Researcher: The target is serine acetyltransferase from Bacteria, and the sequence shown may be only one domain of it. The binder is a minibinder of 90 residues.
Target sequence: MLEHYGLGVVIHPNVTIGNNVRIYQHVTVAVRSAIGSPHRIYIGNNVLIGAGAVIVSPENQGLSIGDNVKIGANAVVTKDVPSDTTVVGVPAIPIARTTSI
Starting binder sequence: SSSELEFEGAYIIADVFEKYPELAEKIAEAAAEVEAEEAGEDHGMSPSQRTLVITQKAMIRTLNKEKKSDKDAKALIKKMKANIKALEAQ

Predicted structure:
């Protein structure tokens, strides 16, 4: 389950969260479901969600956050985020990164 | 409760992006402007409540410029104004 939850995190019950997930202060995860819908937000493993971020699923759909994802502080995520991706901004979009070792 | 207002705000934001996907870049530009204008102000809101407010203010600006005669846009603006007012009044 969650390793580190910040103060004031608001998470809809229809959210599934993997291992080693850090959710910083005052993050909102909102599942937008029609009555009787099984739609869920899935958050994978090794995910970091920055303070003040908002994640909201589309109407009549689920939303998936992949493994090893970083969501920037104050980002607004409205679409799936592929594994190994960092997203920032409003709406959240991948940032260009130089992969360095 | 405050969680209901946060979910409501998030749902309105999702509606706007789903209905007007072509405005995403303009909304992002407006959000940067709103954020800069409100930098350093004490709003009394949590970070996610502030994110919701800034995003909706940006959406209102963009819809007012780009969708002046759009009845659905006017309805969304009304919902956003009400949600912003409620979040700021906490």
């Amino acid at each position: 389950m969650l390793e580190h939850y910040g103060l004031g995190v608001v998470i809809h019950p229809n959210v599934t969260i993997g291992n080693n997930v850090r959710i910083y202060q005052h993050v909102t995860v909102a599942v937008r479901s029609a009555i009787g819908s099984p739609h869920r937000i899935y958050i994978g493993n090794n995910v970091l969600i920055g303070a003040g971020a908002v994640i909201v699923s589309p109407e009549n759909q689920g939303l998936s956050i992949g493994d090893n994802v970083k969501i920037g502080a104050n980002a607004v995520v409205t679409k799936d985020v592929p594994s190994d991706t960092t997203v920032v901004g409003v709406p959240a979009i991948p940032i260009a990164r130089t992969t360095s070792i | 409760s405050s969680s209901e207002l946060e979910f409501e705000g998030a749902y309105i934001i999702a509606d706007v992006f789903e209905k007007y996907p072509e405005l995403a870049e303009k909304i992002a530009e407006a959000a940067a402007e709103v954020e800069a204008e409100e930098a350093g102000e004490d709003h009394g809101m949590s970070p996610s409540q502030r994110t919701l407010v800034i995003t909706q203010k940006a959406m209102i600006r963009t819809l007012n410029k780009e969708k002046k005669s759009d009845k659905d846009a006017k309805a969304l603006i009304k919902k956003m104004k009400a949600n912003i007012k409620a979040l700021e009044a906490q």
Every structure and every outcome we discuss is a computed prediction, and none has been measured. Trial 1 makes one change to the starting design, Y11N in the binder's helix 1. It trades a large aromatic side chain with a hydroxyl for a small amide. How does it fare?

Modeller: Y11N is disfavored by the calculation, so the starting design remains the template. There, the binder's Y11 lies against the target's A30, V31 and R32, and its side chain hydrogen-bonds to the backbone of V31. N11 has no position the model is sure of, so none of those contacts can be counted on. A likely reason is size: asparagine lacks the ring that covers this patch.

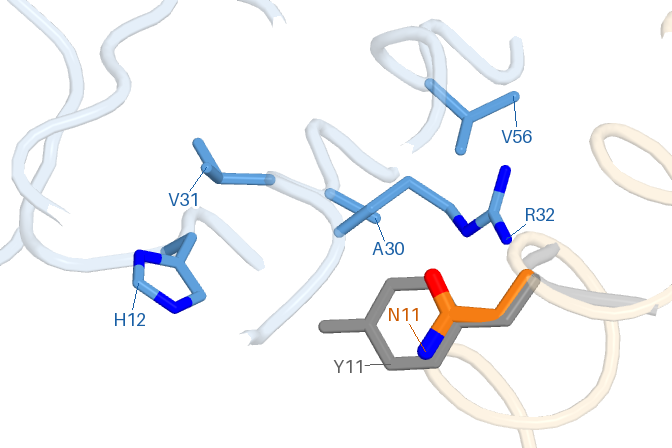
Close-up of Y11N, with the old side chain gray, the new one orange, and the target's H12, A30, V31, R32 and V56 blue. In every panel, a dashed line is a polar contact in that particular model; the text counts only contacts that most of the models share.

Researcher: Trial 2 moves to helix 2 with A28S. The side chain stays small but gains a hydroxyl. Does that matter?

Modeller: The calculation favors it, and S28 enters the template. The contacts say little about why. A28 only grazes the target's V90 and P91, and S28 only grazes V90. Serine brings a polar group that alanine lacks, but no new hydrogen bond to the target appears here, so the gain stays unexplained.

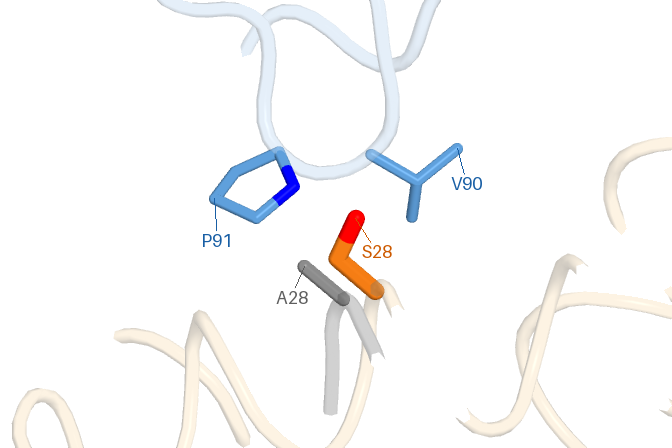
Close-up of A28S, with the target's V90 and P91.

Researcher: Trial 3 stays at that position with S28Q, which is still polar but much longer. Does the extra reach help?

Modeller: No, S28Q is disfavored by the calculation, and the template keeps S28. The result runs against the contacts: S28 has only a light touch on the target's V90, whereas Q28 rests firmly against it. More contact does not bring a better prediction here, and the listed contacts do not show what the longer side chain costs.

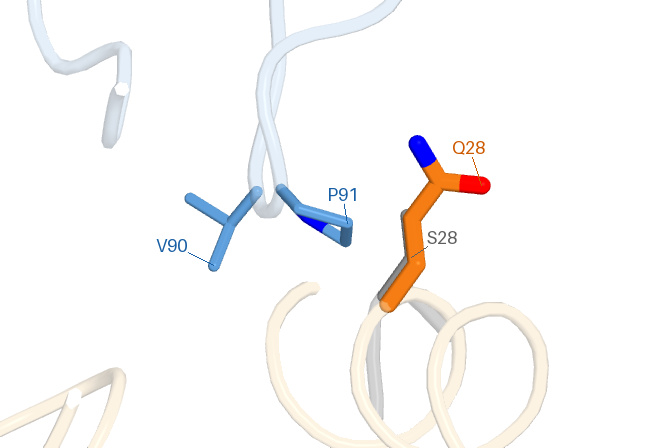
Close-up of S28Q, with the target's V90 and P91.

Researcher: Trial 4 is A31V, one turn further along helix 2. It swaps a small nonpolar side chain for a bulkier one. What is the verdict?

Modeller: This change is favored by the calculation, and V31 joins S28 in the template. A31 has no lasting contact with the target, while V31 sits against the target's V90. The probable reason is simple: valine is large enough to add a nonpolar contact with another valine, where alanine falls short.

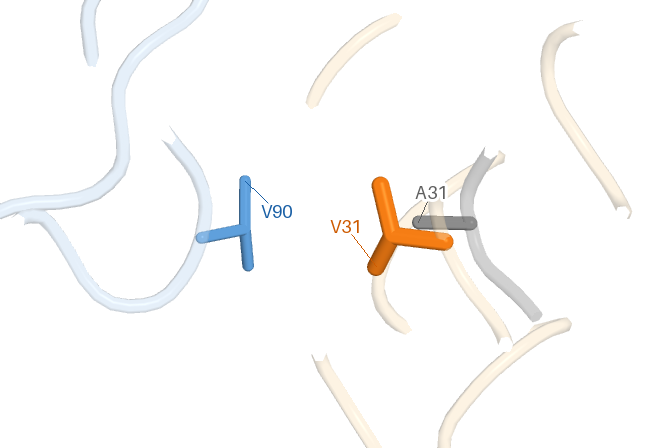
Close-up of A31V, with the target's V90.

Researcher: Trial 5 makes two changes together, Y11H in helix 1 and I27A in helix 2. Histidine keeps an aromatic ring, though a smaller one, and alanine trims a nonpolar side chain. How does the pair do?

Modeller: It is strongly disfavored by the calculation, and the template stands. In the current template the binder's Y11 touches the target's A30, V31, R32 and V56 and hydrogen-bonds through its side chain to the backbone of V31. H11 keeps only R32. I27 has a slight touch on V90, which A27 gives up. The smaller ring probably covers less of the patch, but the two changes come together, so the damage cannot be assigned to either one.

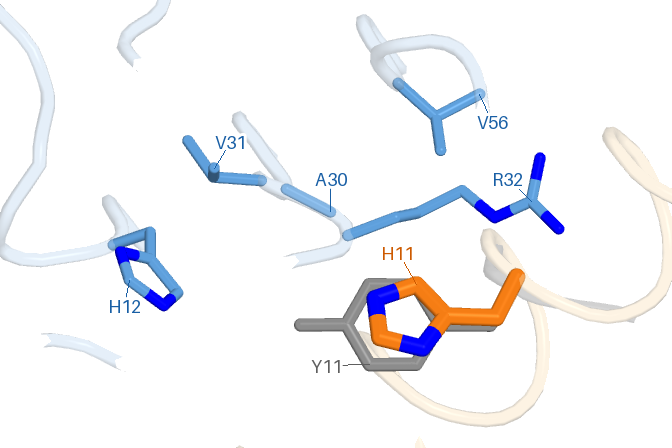
Close-up of Y11H, with the target's H12, A30, V31, R32 and V56.

Researcher: Trial 6 is another pair: F17G in helix 1, which removes an aromatic side chain entirely, and I27Q in helix 2, which replaces a nonpolar side chain with a polar one. What happens?

Modeller: The calculation strongly disfavors the pair, and nothing is carried forward. F17 rests against the target's T78, V90 and P91, while G17 has only a trace of contact with P91. Q27 does gain contact with V90, where I27 has little. The whole binder also shifts: A10 loses V56, Y11 loses V31 and A14 loses R32, while I13 picks up V76 and E18 picks up T78. Losing the phenylalanine ring may leave this end poorly anchored, though the pair does not separate its effect from that of Q27.

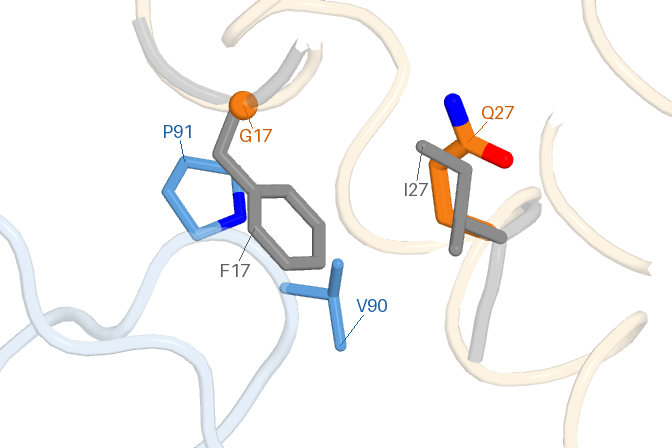
Close-up of F17G and I27Q, with the old binder laid onto the new pose and the target's V90 and P91 shown.

Researcher: Trial 7 returns to Y11N, now on a template that carries S28 and V31. Does the new background alter the answer?

Modeller: It does not; Y11N is again disfavored by the calculation, and Y11 stays. This time N11 has a clearer position, but it touches only the target's R32. The contacts with A30, V31 and V56 are gone, as is the side chain's hydrogen bond to the backbone of V31. As before, asparagine is probably too small to replace the tyrosine.

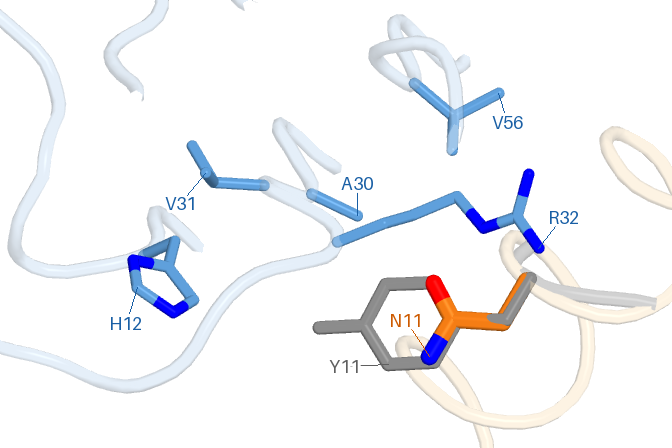
Close-up of Y11N on the newer template, with the target's H12, A30, V31, R32 and V56.

Researcher: Trial 8 is F7L, near the start of helix 1. Both side chains are nonpolar, but leucine has no ring. Is that enough?

Modeller: F7L is disfavored by the calculation, so F7 remains in the template. F7 spans four target residues, V10, H12, T28 and A30, and L7 reaches only V10 and A30. The binder's Y11 also loses its contact with V56. Leucine is nonpolar too, so the likelier shortfall is the coverage that the larger ring gives.

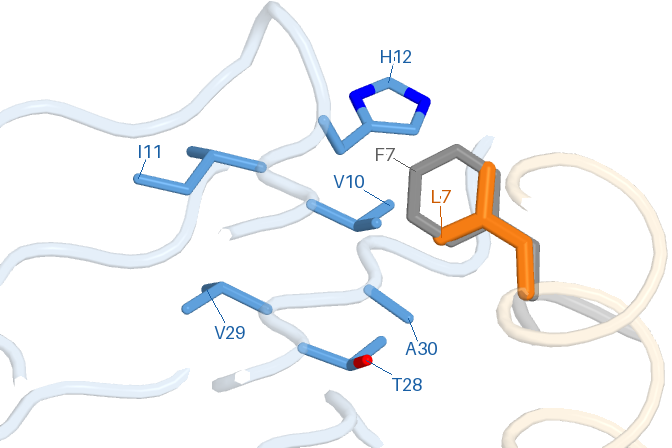
Close-up of F7L, with the target's V10, I11, H12, T28, V29 and A30.

Researcher: Trial 9 is A24D in helix 2, which puts a negative charge where a small nonpolar side chain was. What does the prediction say?

Modeller: The calculation is neutral on A24D, and the template keeps A24. Both A24 and D24 sit against the target's P91. Elsewhere, S28 loses a side-chain hydrogen bond to the backbone of V90 that it makes in the current template. D24 forms no salt bridge, so its charge has no visible partner to reward it.

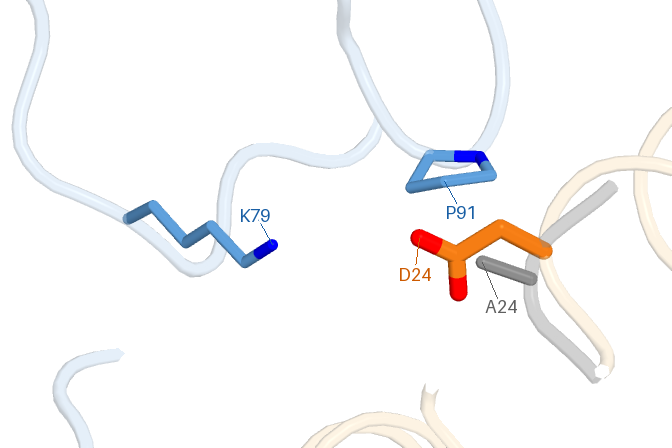
Close-up of A24D, with the target's K79 and P91.

Researcher: Trial 10 is V31I, which lengthens the side chain in helix 2 that now meets V90. Is a little more bulk useful?

Modeller: Quite the reverse: V31I is strongly disfavored by the calculation, and V31 stays. I31 still rests against the target's V90, so the direct contact survives. The losses are elsewhere, where F17 no longer touches T78 and T51 no longer touches N74. Isoleucine may be slightly too large for this spot, but the local contact alone does not account for so large a drop.

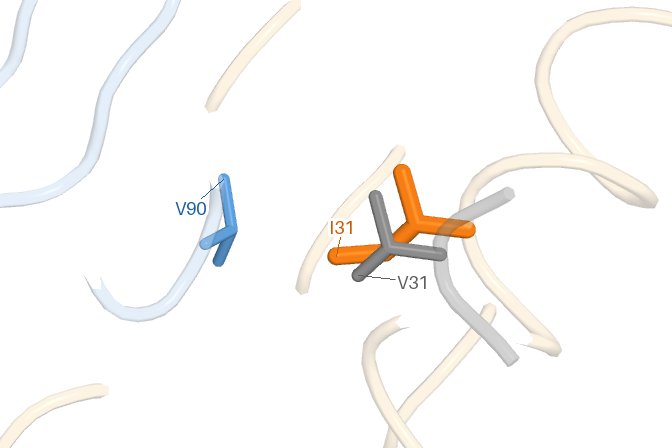
Close-up of V31I, with the target's V90.

Researcher: Trial 11 combines Y11F in helix 1 with T51I in helix 3. Each change removes a hydroxyl and keeps or adds nonpolar bulk. How do they fare together?

Modeller: Together they are disfavored by the calculation, and the template is unchanged. F11 keeps all of Y11's neighbors, the target's A30, V31, R32 and V56, but not the hydrogen bond to the backbone of V31. T51 makes side-chain hydrogen bonds to the backbone of G52 and to N74 and also touches V54. I51 loses both bonds and V54, keeping N74 and adding V90. The binder's S48 also loses a backbone-to-backbone hydrogen bond with H26. The missing hydroxyls are a plausible cause, but the trial cannot say which one matters more.

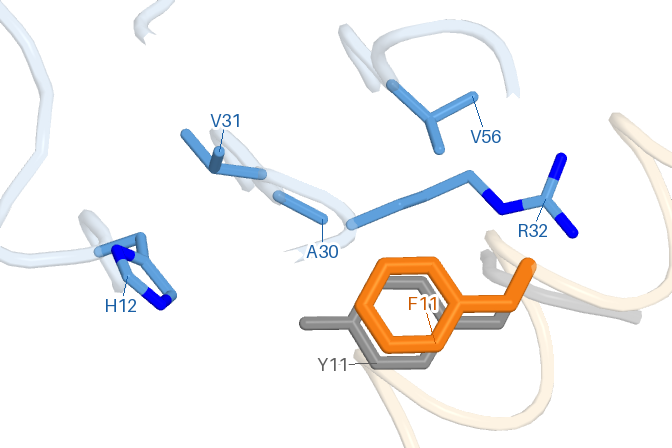
Close-up of Y11F, with the target's H12, A30, V31, R32 and V56.

Researcher: Trial 12 changes helix 1 twice, with S3A and F17L. One removes a hydroxyl, the other an aromatic ring. What is the outcome?

Modeller: The calculation disfavors the pair, and both original residues stay. S3 sits against the target's V10, and A3 hardly reaches it. F17 covers T78, V90 and P91, while L17 keeps only P91. E6 gains a hydrogen bond to T28, but S28 loses its bond to the backbone of V90. The smaller leucine probably fills less of the space, though S3A may share the blame.

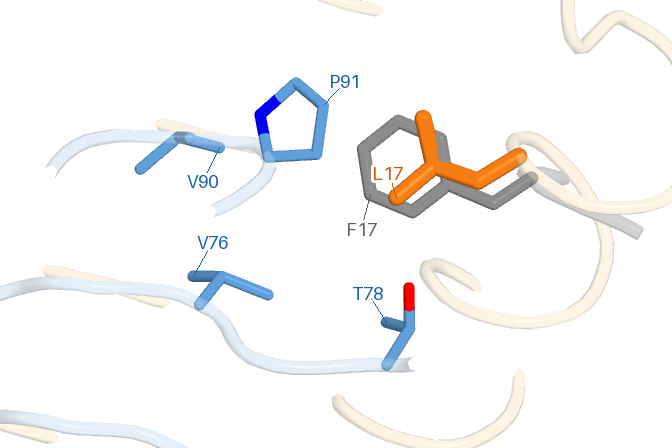
Close-up of F17L, with the target's V76, T78, V90 and P91.

Researcher: Trial 13 works in helix 3 with P47M and L52I. A rigid proline becomes a long, flexible methionine, and a leucine becomes its isomer. Does the pair help?

Modeller: The pair is favored by the calculation, and M47 and I52 both enter the template. P47 touches only the target's H26. M47 touches H26, A51 and G52, and its backbone hydrogen-bonds to H26. I52 keeps L52's contact with V54. E6 gains a hydrogen bond to T28, but E18 loses its salt bridge with R32 and its bond to the backbone of E59, and A14 loses R32. The longer methionine may help by covering more surface, but the two changes are not separated.

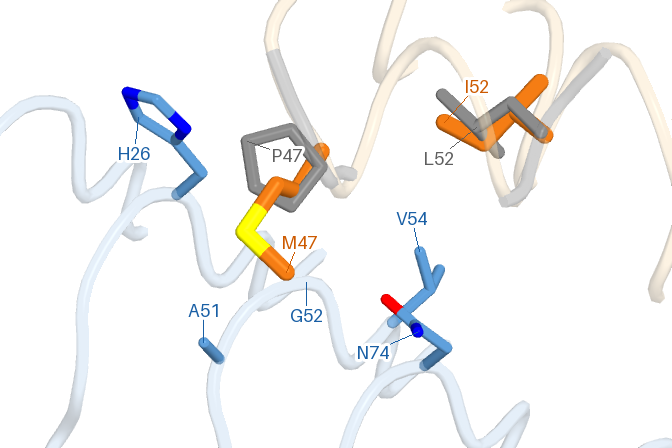
Close-up of P47M and L52I, with the target's H26, A51, G52, V54 and N74.

Researcher: Trial 14 tests M47Q, similar in length but polar. Does this position care?

Modeller: Apparently not: M47Q leaves the prediction essentially level, and the template keeps M47. Q47 retains the backbone hydrogen bond to the target's H26 and the contacts with H26, A51 and G52. It adds contact with N74, plus side-chain hydrogen bonds to N74 and to the backbone of A51. Those extra bonds bring no predicted gain, and the contacts do not show what offsets them.

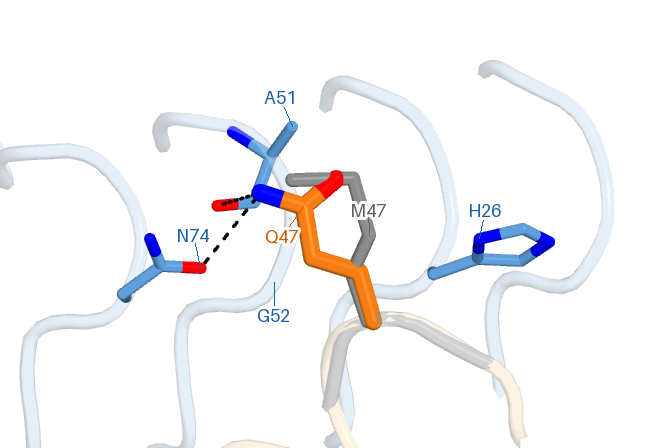
Close-up of M47Q, with the target's H26, A51, G52 and N74.

Researcher: Trial 15 is F7I in helix 1, another nonpolar side chain without a ring. What now?

Modeller: F7I is strongly disfavored by the calculation, and F7 holds its place. I7 touches only the target's V10, losing H12, T28 and A30, and S48 loses V27. The change even restores E18's salt bridge with R32 and its bond to the backbone of E59, along with A14's contact with R32, yet the prediction still falls sharply. The lost ring coverage is the likeliest reason.

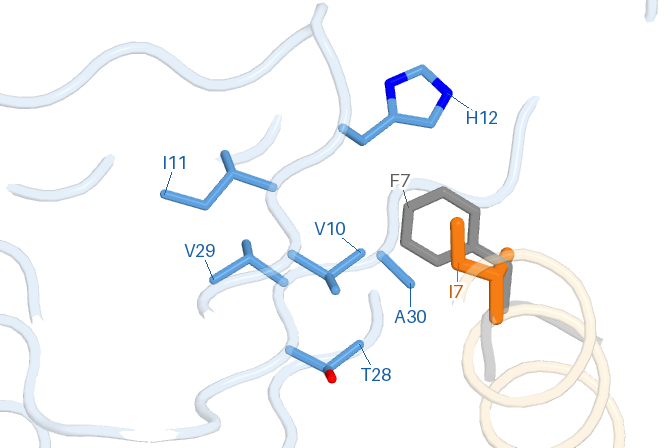
Close-up of F7I, with the target's V10, I11, H12, T28, V29 and A30.

Researcher: Trial 16 pairs E6N in helix 1, which removes a negative charge, with M47P in helix 3, which brings the proline back. Where does that land?

Modeller: It lands level with the template, which is kept as it is. N6 preserves E6's hydrogen bond to the target's T28. P47 touches only H26, giving up A51, G52 and the backbone hydrogen bond. Those losses carry no visible net penalty, although E6N could be masking one.

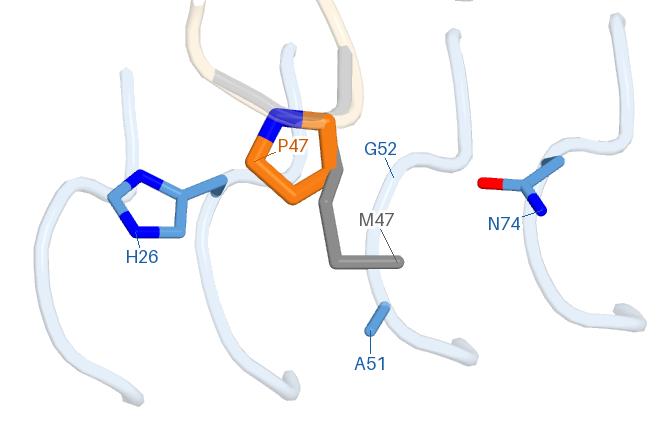
Close-up of M47P, with the target's H26, A51, G52 and N74.

Researcher: Trial 17 joins F7K in helix 1 to S28V in helix 2. One puts a positive charge in place of a ring, and the other replaces a hydroxyl with nonpolar bulk. How does it score in the predictions?

Modeller: The calculation strongly disfavors this pair, and neither change is kept. Neither K7 nor V28 has a position the model trusts. At stake are F7's contacts with the target's V10, H12, T28 and A30, and S28's hydrogen bond to the backbone of V90. A charged lysine is probably a poor match for a largely nonpolar patch, but S28V may contribute too.

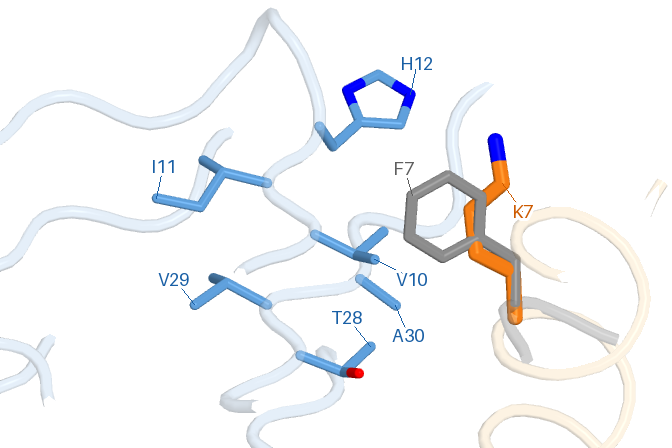
Close-up of F7K, with the target's V10, I11, H12, T28, V29 and A30.

Researcher: Trial 18 cuts the same side chain right back with F7A, alongside A82K in helix 4. What is predicted?

Modeller: The pair is disfavored by the calculation, and the template stays as it is. A7 has no lasting contact with the target, and S48 loses V27. Neither A82 nor K82 contacts the target, so the interface offers no direct role for that change. Alanine is probably too small to fill phenylalanine's place, though the pair does not prove it.

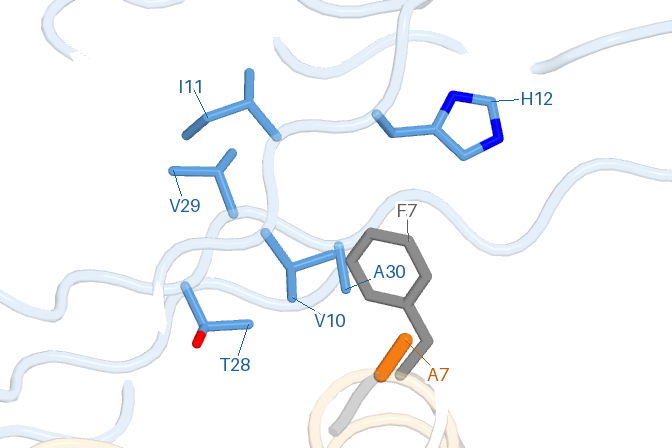
Close-up of F7A, with the target's V10, I11, H12, T28, V29 and A30.

Researcher: Which design is the overall best, then?

Modeller: It is the template from trial 13, carrying A28S, A31V, P47M and L52I. The calculation strongly favors it over the starting design, and its predicted interface is confident.
Final binder sequence: SSSELEFEGAYIIADVFEKYPELAEKISEAVAEVEAEEAGEDHGMSMSQRTIVITQKAMIRTLNKEKKSDKDAKALIKKMKANIKALEAQ

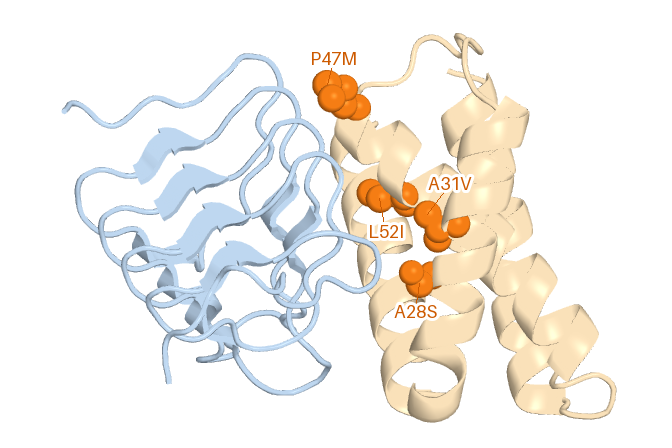
The whole final complex, with the target pale blue, the binder pale orange, and the side chains that differ from the start as orange spheres.

Researcher: What does this target want from a binder?

Modeller: The predictions favor a large aromatic side chain at binder position 7, against the target's V10, H12, T28 and A30. Leucine and isoleucine both lose out there on their own, and alanine and lysine do so in pairs. At position 11 they favor tyrosine, which covers A30, V31, R32 and V56 and bonds to the backbone of V31. Asparagine fails twice; histidine and phenylalanine fail only alongside other changes. Phenylalanine at 17, against T78, V90 and P91, also looks valuable, but both trials there include a second change.

Researcher: And the other two helices?

Modeller: Around V90, fit seems to matter more than bulk. Valine is favored at 31 over both alanine and isoleucine. Serine is favored at 28 over alanine and glutamine, and valine there fails only in company with F7K. Threonine at 51 is worth keeping for its hydrogen bonds, with the caution that it was changed only together with Y11. Position 47 is tolerant: methionine and glutamine come out level, and so does proline when paired with E6N. That leaves the source of trial 13's gain open, including how much I52 contributes. The things to avoid are shrinking the aromatic side chains of helix 1, putting a charge at position 7, and assuming that an extra contact or hydrogen bond must improve the prediction.